The target is the bacterial urease accessory protein UreE.

Target sequence: MLIEAVIGNLDEPGRFAQLDAVKVDTLVLDRWEAQKHRLRKTTEGGTEVALSLDRDCRLRDGDILYWDRAAGTAIVARVELGEVMVVDLHPTDDSVKTAVEVGHALGNQHWPAVVKGARIYVPVAVDRAVLDSVMRTHAFPGVSYRFAPGAEVVADLTAGEARQLFGGADKEAAVGGADPPHTHSG

Starting minibinder: SRERERKLRIYEEARRLYDDLKADFERAPKTMDMNDDYDYDAYYQYEGDLAGLSAALSLMEEELRQ

The predicted pose of the binder on its target:
């Protein structure tokens, strides 16, 4: 099945209420797969889908990919973004030193980091307890952090920022094959 | 005020440092091999340092607007 555009999203109030009564098939995507413009994957119901989307189109959780009203069948995307550590830097007498030290500590951990204002986002790839331990050990003055669902965080990000955060700055290895986003931009 | 002028000078120096480091980082990925352990470590160190400086610049900008 070829999918070239998203029909809409389940979060649109009332627009797709008929889908509540229909058993929908689900295309499950991880955070990396959701950033791709081209993808071939099988749904939970066993349907093979070939995505060929415009580069301006990004898949979100709840995106409606297919809806046959006569057959009463639909395919919906489920995007699993996991968690994100949200780091807030607050003004102090040593804010510049602290901010530089925070950034350096994140780099030493090889954690991807996306900055927006005085806020830094770090994706939780495996276990939040590791991130929590590092932040507690450093105990940076004037720094707070929390863990939030990636879906909640992405609402505050541009498409480019979300790509940096969830597309991964995984190694640009020739072996990888896919065209992951570069994290050196901005 | 004299305090505002001092803060502005500190900001301009931090901006210069950020711009220099960012220019180095934009050149580095074009020559890096992410399968090389040294280049892999350097890549993330650039990214982390830039994030920290960017956050610092944002804090200073907000203060200067007040």
């Amino acid at each position: 099945m070829l999918i070239e555009a998203v029909i809409g999203n389940l979060d649109e109030p009332g627009r797709f209420a008929q889908l509540d009564a229909v058993k929908v098939d689900t295309l499950v995507l991880d955070r990396w797969e959701a950033q791709k413009h081209r993808l071939r994957k099988t749904t939970e119901g066993g349907t093979e889908v070939a995505l060929s989307l415009d580069r301006d189109c990004r898949l979100r959780d709840g995106d409606i990919l297919y809806w046959d009203r006569a057959a009463g069948t639909a395919i919906v995307a489920r995007v699993e973004l996991g968690e994100v550590m949200v780091v807030d830097l607050h003004p102090t007498d040593d804010s510049v030193k602290t901010a530089v030290e925070v950034g350096h500590a994140l780099g030493n951990q090889h954690w991807p980091a996306v900055v927006k204002g005085a806020r830094i986002y770090v994706p939780v790839a495996v276990d939040r307890a590791v991130l929590d331990s590092v932040m507690r050990t450093h105990a940076f003055p004037g720094v707070s952090y929390r863990f939030a669902p990636g879906a909640e965080v992405v609402a505050d990000l541009t498409a480019g920022e979300a790509r940096q955060l969830f597309g991964g700055a995984d190694k640009e290895a020739a072996v990888g094959g896919a065209d992951p986003p570069h994290t050196h931009s901005g | 005020s004299r305090e505002r002028e001092r803060k502005l000078r500190i900001y301009e120096e931090a901006r210069r440092l950020y711009d220099d480091l960012k220019a180095d980082f934009e050149r580095a990925p074009k020559t890096m091999d992410m399968n090389d352990d040294y280049d892999y470590d350097a890549y993330y160190q650039y990214e982390g340092d830039l994030a920290g400086l960017s956050a610092a610049l944002s804090l200073m900008e907000e203060e200067l607007r007040q």

All structures and outcomes here are computed predictions, plausible but not checked by measurement.

Q: The binder's Asp49, in helix 2, hydrogen-bonds to the target's His104. Where does the D49Y candidate land relative to the starting design, which is the initial reference?

A: On par, by prediction, so the reference stays. Tyr49 keeps the hydrogen bond and lies against target Val100, Gly103 and His104. The binder shifts, however, and its Ala56 leaves target Val96; such trades may cancel the benefit of the ring.

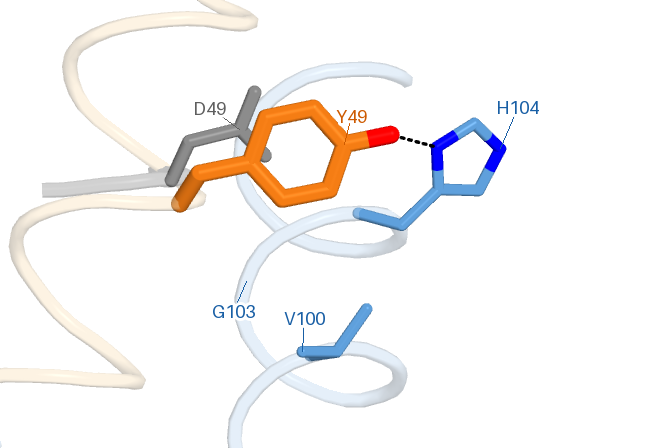
D49Y, with the old side chain in gray, the new one in orange, and target Val100, Gly103 and His104 in blue. Each close-up shows one of several predicted models, with close polar atoms joined by dashes; the discussion ignores those that don't recur across predictions.

Q: Asn35, in a binder loop, has no lasting contact with the target. How would you describe the impact of N35Y on binding?

A: Negative, the model predicts, and the edit is dropped. Tyr35 reaches target Val175 and Gly176, away from the main site. The added contacts do not explain the decline.

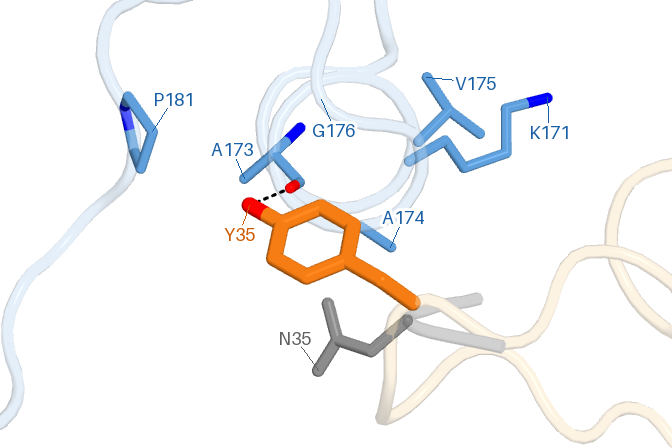
N35Y, with target residues including Val175 and Gly176.

Q: Binder Pro29, in helix 1, makes no steady target contact, while Asp49 bonds to target His104. If P29L+D49Y were made, would you call the result a stronger or weaker binder?

A: Stronger, as modelled, and it becomes the reference. Tyr49 meets target Val100 and His104, keeping its hydrogen bond, and in the shifted pose binder Gln45 bonds to target Asn108. Leu29 stays off the interface. Since D49Y alone is neutral, P29L appears to help indirectly, perhaps because leucine suits a helix better than proline. Whether it needs Tyr49 is untested.

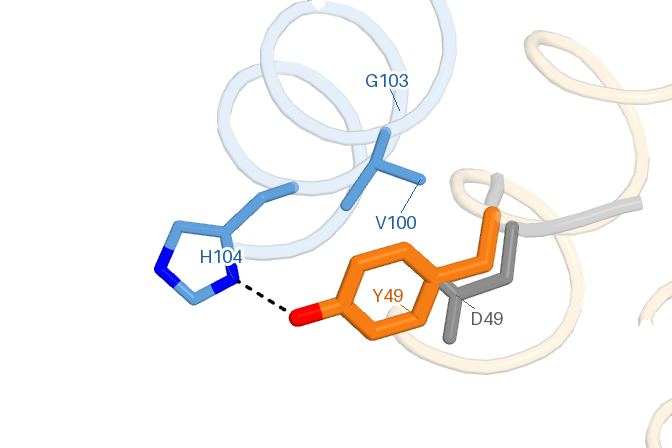
D49Y beside target Val100, Gly103 and His104.

Q: Binder Tyr40, in helix 2, only grazes target His110. Where does Y40V land relative to the reference?

A: About level in the predictions, and it is not kept. Valine brushes His110 too, suggesting that the aromatic ring adds little here.

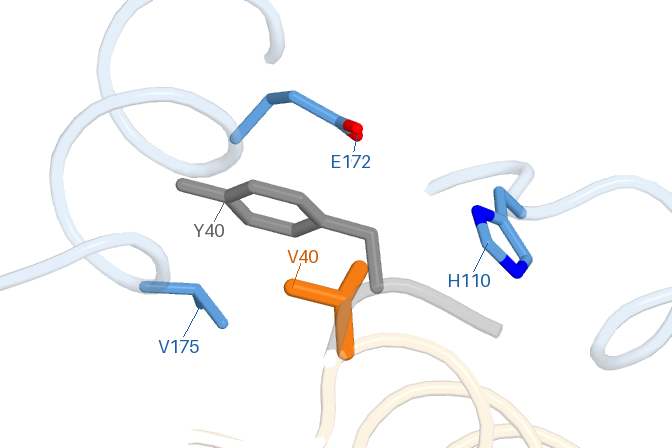
Y40V with target His110, Glu172 and Val175.

Q: Binder Ser54, in helix 2, rests against target His184. What impact would S54K have on binding?

A: A negligible one is predicted, so serine stays. Lys54 lies against target Val115 instead, apparently exchanging one contact for another of similar worth.

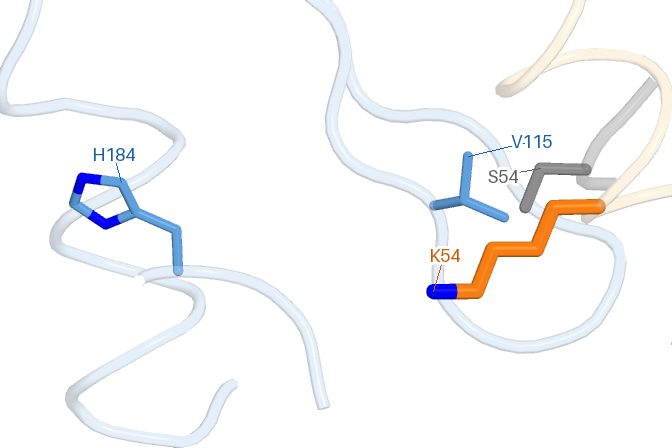
S54K with target Val115 and His184.

Q: The binder's loop residue Asp33 skims target Gly176, and its Tyr44, in helix 2, covers target Gly107, His110, Trp111 and Pro112. Would D33H+Y44T give a stronger or weaker binder?

A: Much weaker, by prediction, and both edits are discarded. His33 has no regular partner, and Thr44 retains only His110. The pose moves, and binder Gln45 loses a hydrogen bond to target His104. Threonine is probably too short to replace the ring across this patch, though D33H may share the blame.

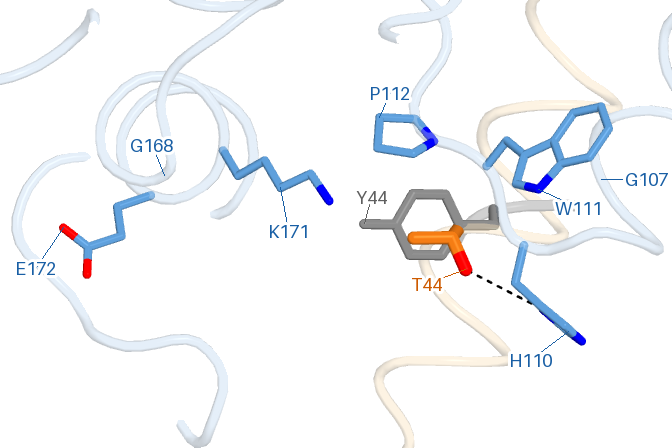
Y44T, with target residues including Gly107, His110, Trp111 and Pro112.

Q: Neither Arg15 in the binder's helix 1 nor Glu61 in its helix 2 consistently touches the target. Where does R15V+E61A land against the reference?

A: On par, as computed, leaving the reference unchanged. Val15 and Ala61 also stay out of contact, so these charges seem dispensable to the modelled interface when removed together.

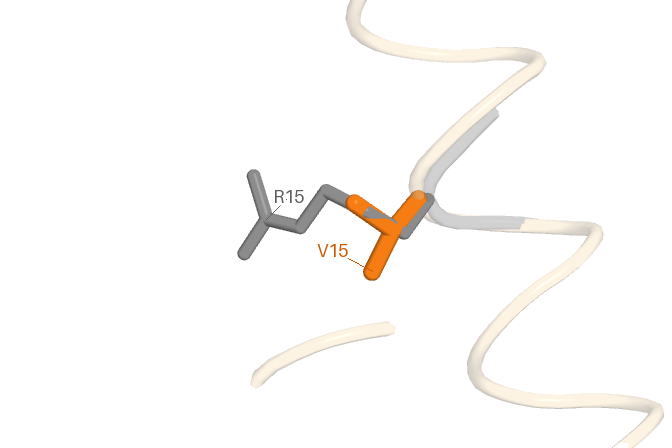
R15V, with the old binder laid onto the new pose and no target residue near enough to draw.

Q: Binder Gly52, in helix 2, has only faint contact with target Leu89, Ala99 and Ile120. How would you describe the impact of G52A on binding?

A: Positive, the model predicts, and this candidate becomes the reference. The new methyl group settles against target Ala99 and Val102. The pose adjusts, with binder Gln45 giving up its bond to target Asn108 and leaning on target His104. Alanine plausibly fills a small nonpolar gap, and it also favors a helix more than glycine does.

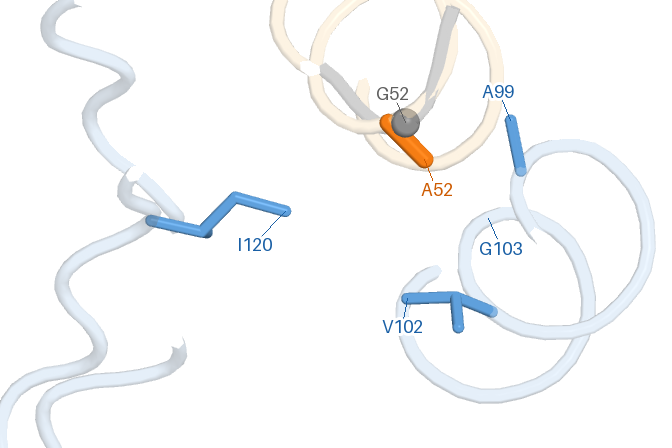
G52A among target Ala99, Val102, Gly103 and Ile120.

Q: In the binder's helix 2, Glu47 currently has no steady target partner, while Ser58 touches target Gly117 and hydrogen-bonds to its backbone. Would E47K+S58G make a stronger or weaker binder?

A: Neither; predicted binding is comparable, and the reference holds. Lys47 finds no partner, and Gly58 loses the hydrogen bond, hardly reaching Gly117. That bond may be worth little, or the shift that brings binder Ala55 against target Leu89 may compensate.

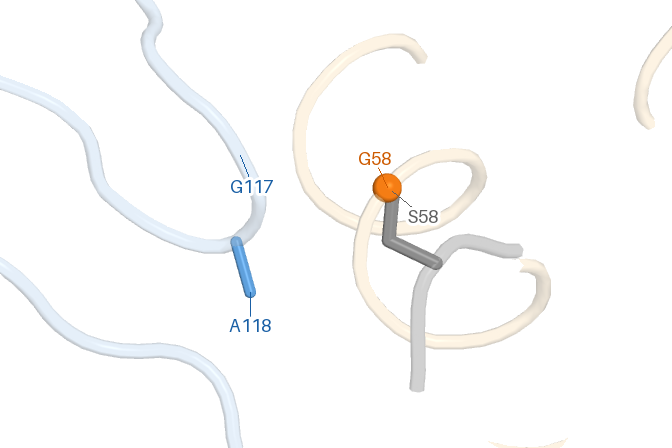
S58G beside target Gly117 and Ala118.

Q: On the same binder helix, Ala56 lightly touches target Leu89, Ser95 and Ala99, and Leu59 sits against target Leu89, His90, Pro91 and Ala118. Where does A56L+L59W land relative to the reference?

A: Level with it in the model, so neither edit is carried forward. Leu56 engages target Pro91, Ser95, Val96 and Ala99, while Trp59 keeps its predecessor's partners except Leu89. This end of the site seems to have room for bulk without rewarding it, although opposing effects of the edits cannot be excluded.

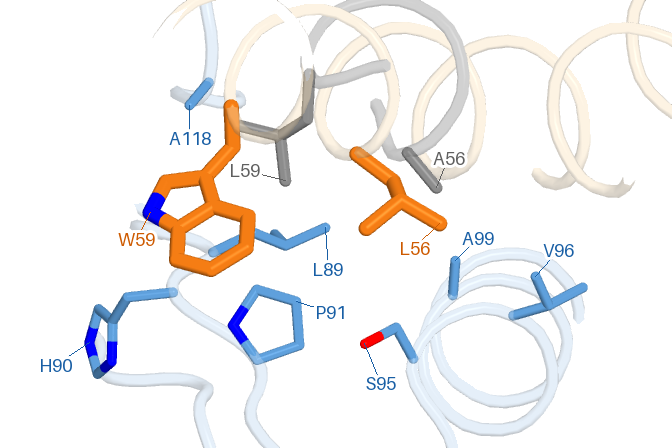
A56L+L59W with target Leu89, His90, Pro91, Ser95, Val96, Ala99 and Ala118.

Q: In the current reference, binder Tyr40 rests more fully on target His110. What impact would Y40V have on binding now?

A: Negligible again, by prediction, and tyrosine stays. Val40 only grazes His110, while binder Tyr44 regains target Gly107. A neutral result in both backgrounds suggests that position 40 does not need a large side chain.

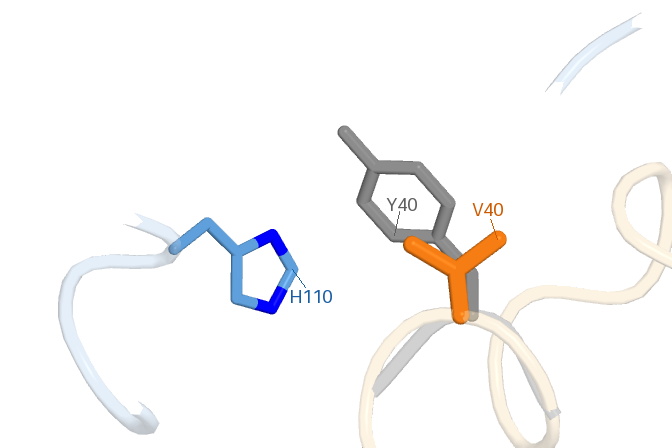
Y40V near target His110, with the old binder laid onto the new pose.

Q: Binder Ala55, in helix 2, nestles against target Ala118 and Ile120. If A55I were made, would you expect a stronger or weaker binder?

A: Far weaker, as modelled, and the edit is rejected. The binder can no longer be placed reliably, so there are no new contacts to interpret. Isoleucine is larger and branches close to the backbone, so it probably overfills a space suited to a methyl group.

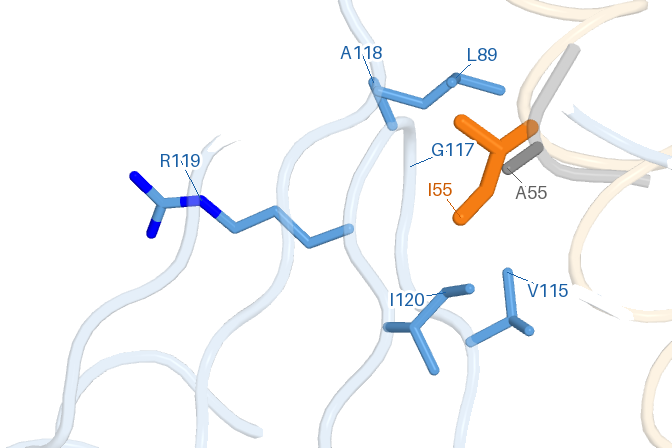
A55I, with target residues including Leu89, Ala118 and Ile120.

Q: In helix 2, binder Leu53 just reaches target Ala99, and binder Leu59 contacts target Leu89, His90, Pro91 and Ala118. Where does L53Q+L59I land relative to the reference?

A: Far below it in the predictions, so both leucines remain. No dependable bound arrangement emerges. Glutamine brings a polar group near a nonpolar surface, and isoleucine's branching may fit poorly at 59, but their effects cannot be separated.

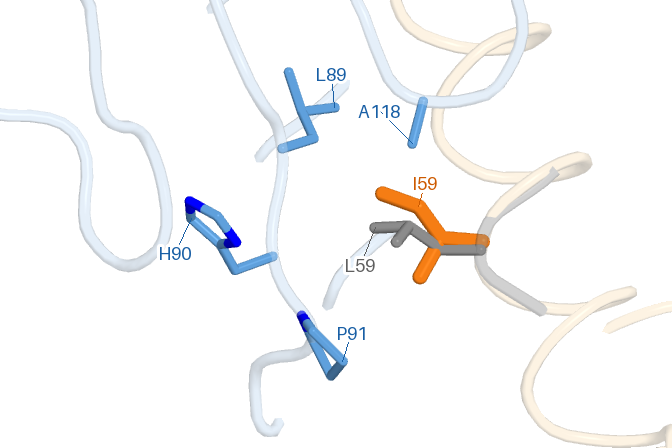
L59I laid onto the earlier design's pose, with target Leu89, His90, Pro91 and Ala118.

Q: Binder Ser54 now lies against target Val115, and its neighbor Ala55 against target Ala118 and Ile120. How would you describe the impact of S54T+A55N on binding?

A: Strongly negative, the model predicts, and the reference stands. The binder's placement becomes uncertain. Position 54 accepts lysine in an earlier background, whereas A55I alone is very damaging, so crowding at 55 is the likelier cause, though threonine is not tested separately.

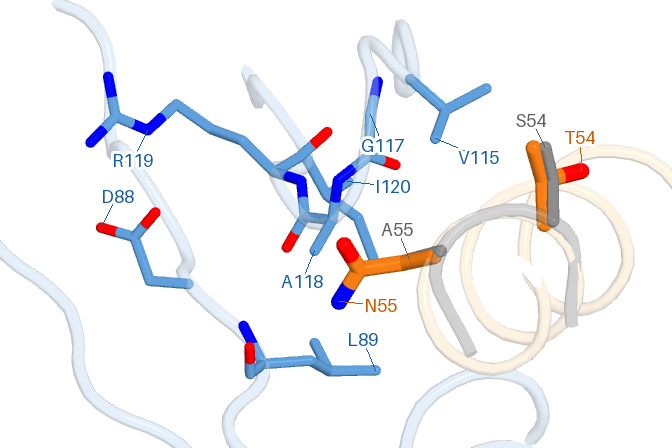
S54T+A55N laid onto the earlier design's pose, with target residues including Val115, Ala118 and Ile120.

Q: In helix 2, binder Ala51 brushes target Ala113, Val115 and Ile120, while binder Ala52 fits against target Ala99 and Val102. Would A51Y+A52Y give a stronger or weaker binder?

A: Much weaker, by prediction, and the alanines are retained. The model finds no trustworthy way to seat this candidate. Either ring, or both, probably holds the helix away from a surface it needs to approach closely.

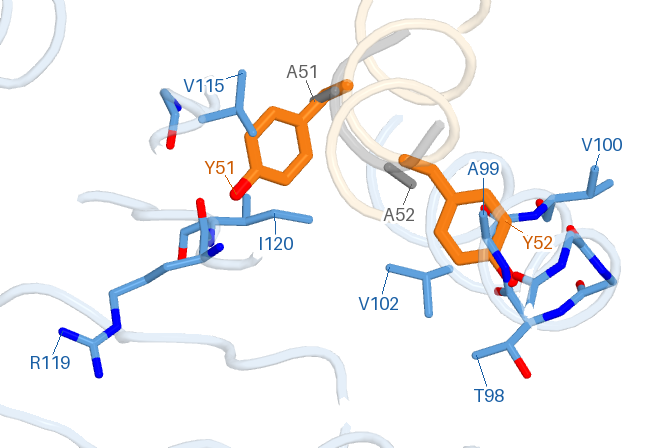
A51Y+A52Y laid onto the earlier design's pose, with target residues including Ala99, Val102, Val115 and Ile120.

The best design overall carries P29L+D49Y+G52A and is predicted to be far better than the start: SRERERKLRIYEEARRLYDDLKADFERALKTMDMNDDYDYDAYYQYEGYLAALSAALSLMEEELRQ

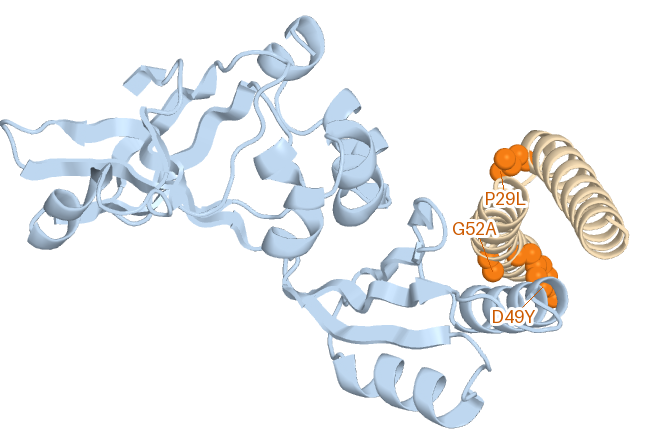
The final complex, with the target in pale blue, the binder in pale orange, and the side chains changed by P29L+D49Y+G52A as orange spheres.

Against UreE, the predictions favor a binder that lays one helix closely along the target. At one end, binder Asp41 hydrogen-bonds to target His110, and an aromatic Tyr44 on the binder covers target His110 and Trp111. Binder Gln45 and Tyr49 both hydrogen-bond to target His104. The middle of the helix does best with small side chains, alanine at 52 facing target Ala99 and Val102, and alanine at 55 facing target Ala118 and Ile120. At the far end, binder Leu59 supplies nonpolar contact with target Leu89, His90, Pro91 and Ala118. Away from the interface, leucine is favored over proline at binder position 29, at least alongside Tyr49.

Binder positions 40, 47, 54, 56 and 58 tolerate some edits without a predicted gain. The predictions argue against enlarging the binder's Ala55 or placing tyrosine at its loop position 35. On the less certain evidence of paired edits, they also discourage shrinking Tyr44, putting aromatic rings at 51 and 52, and combining a polar residue at 53 with isoleucine at 59.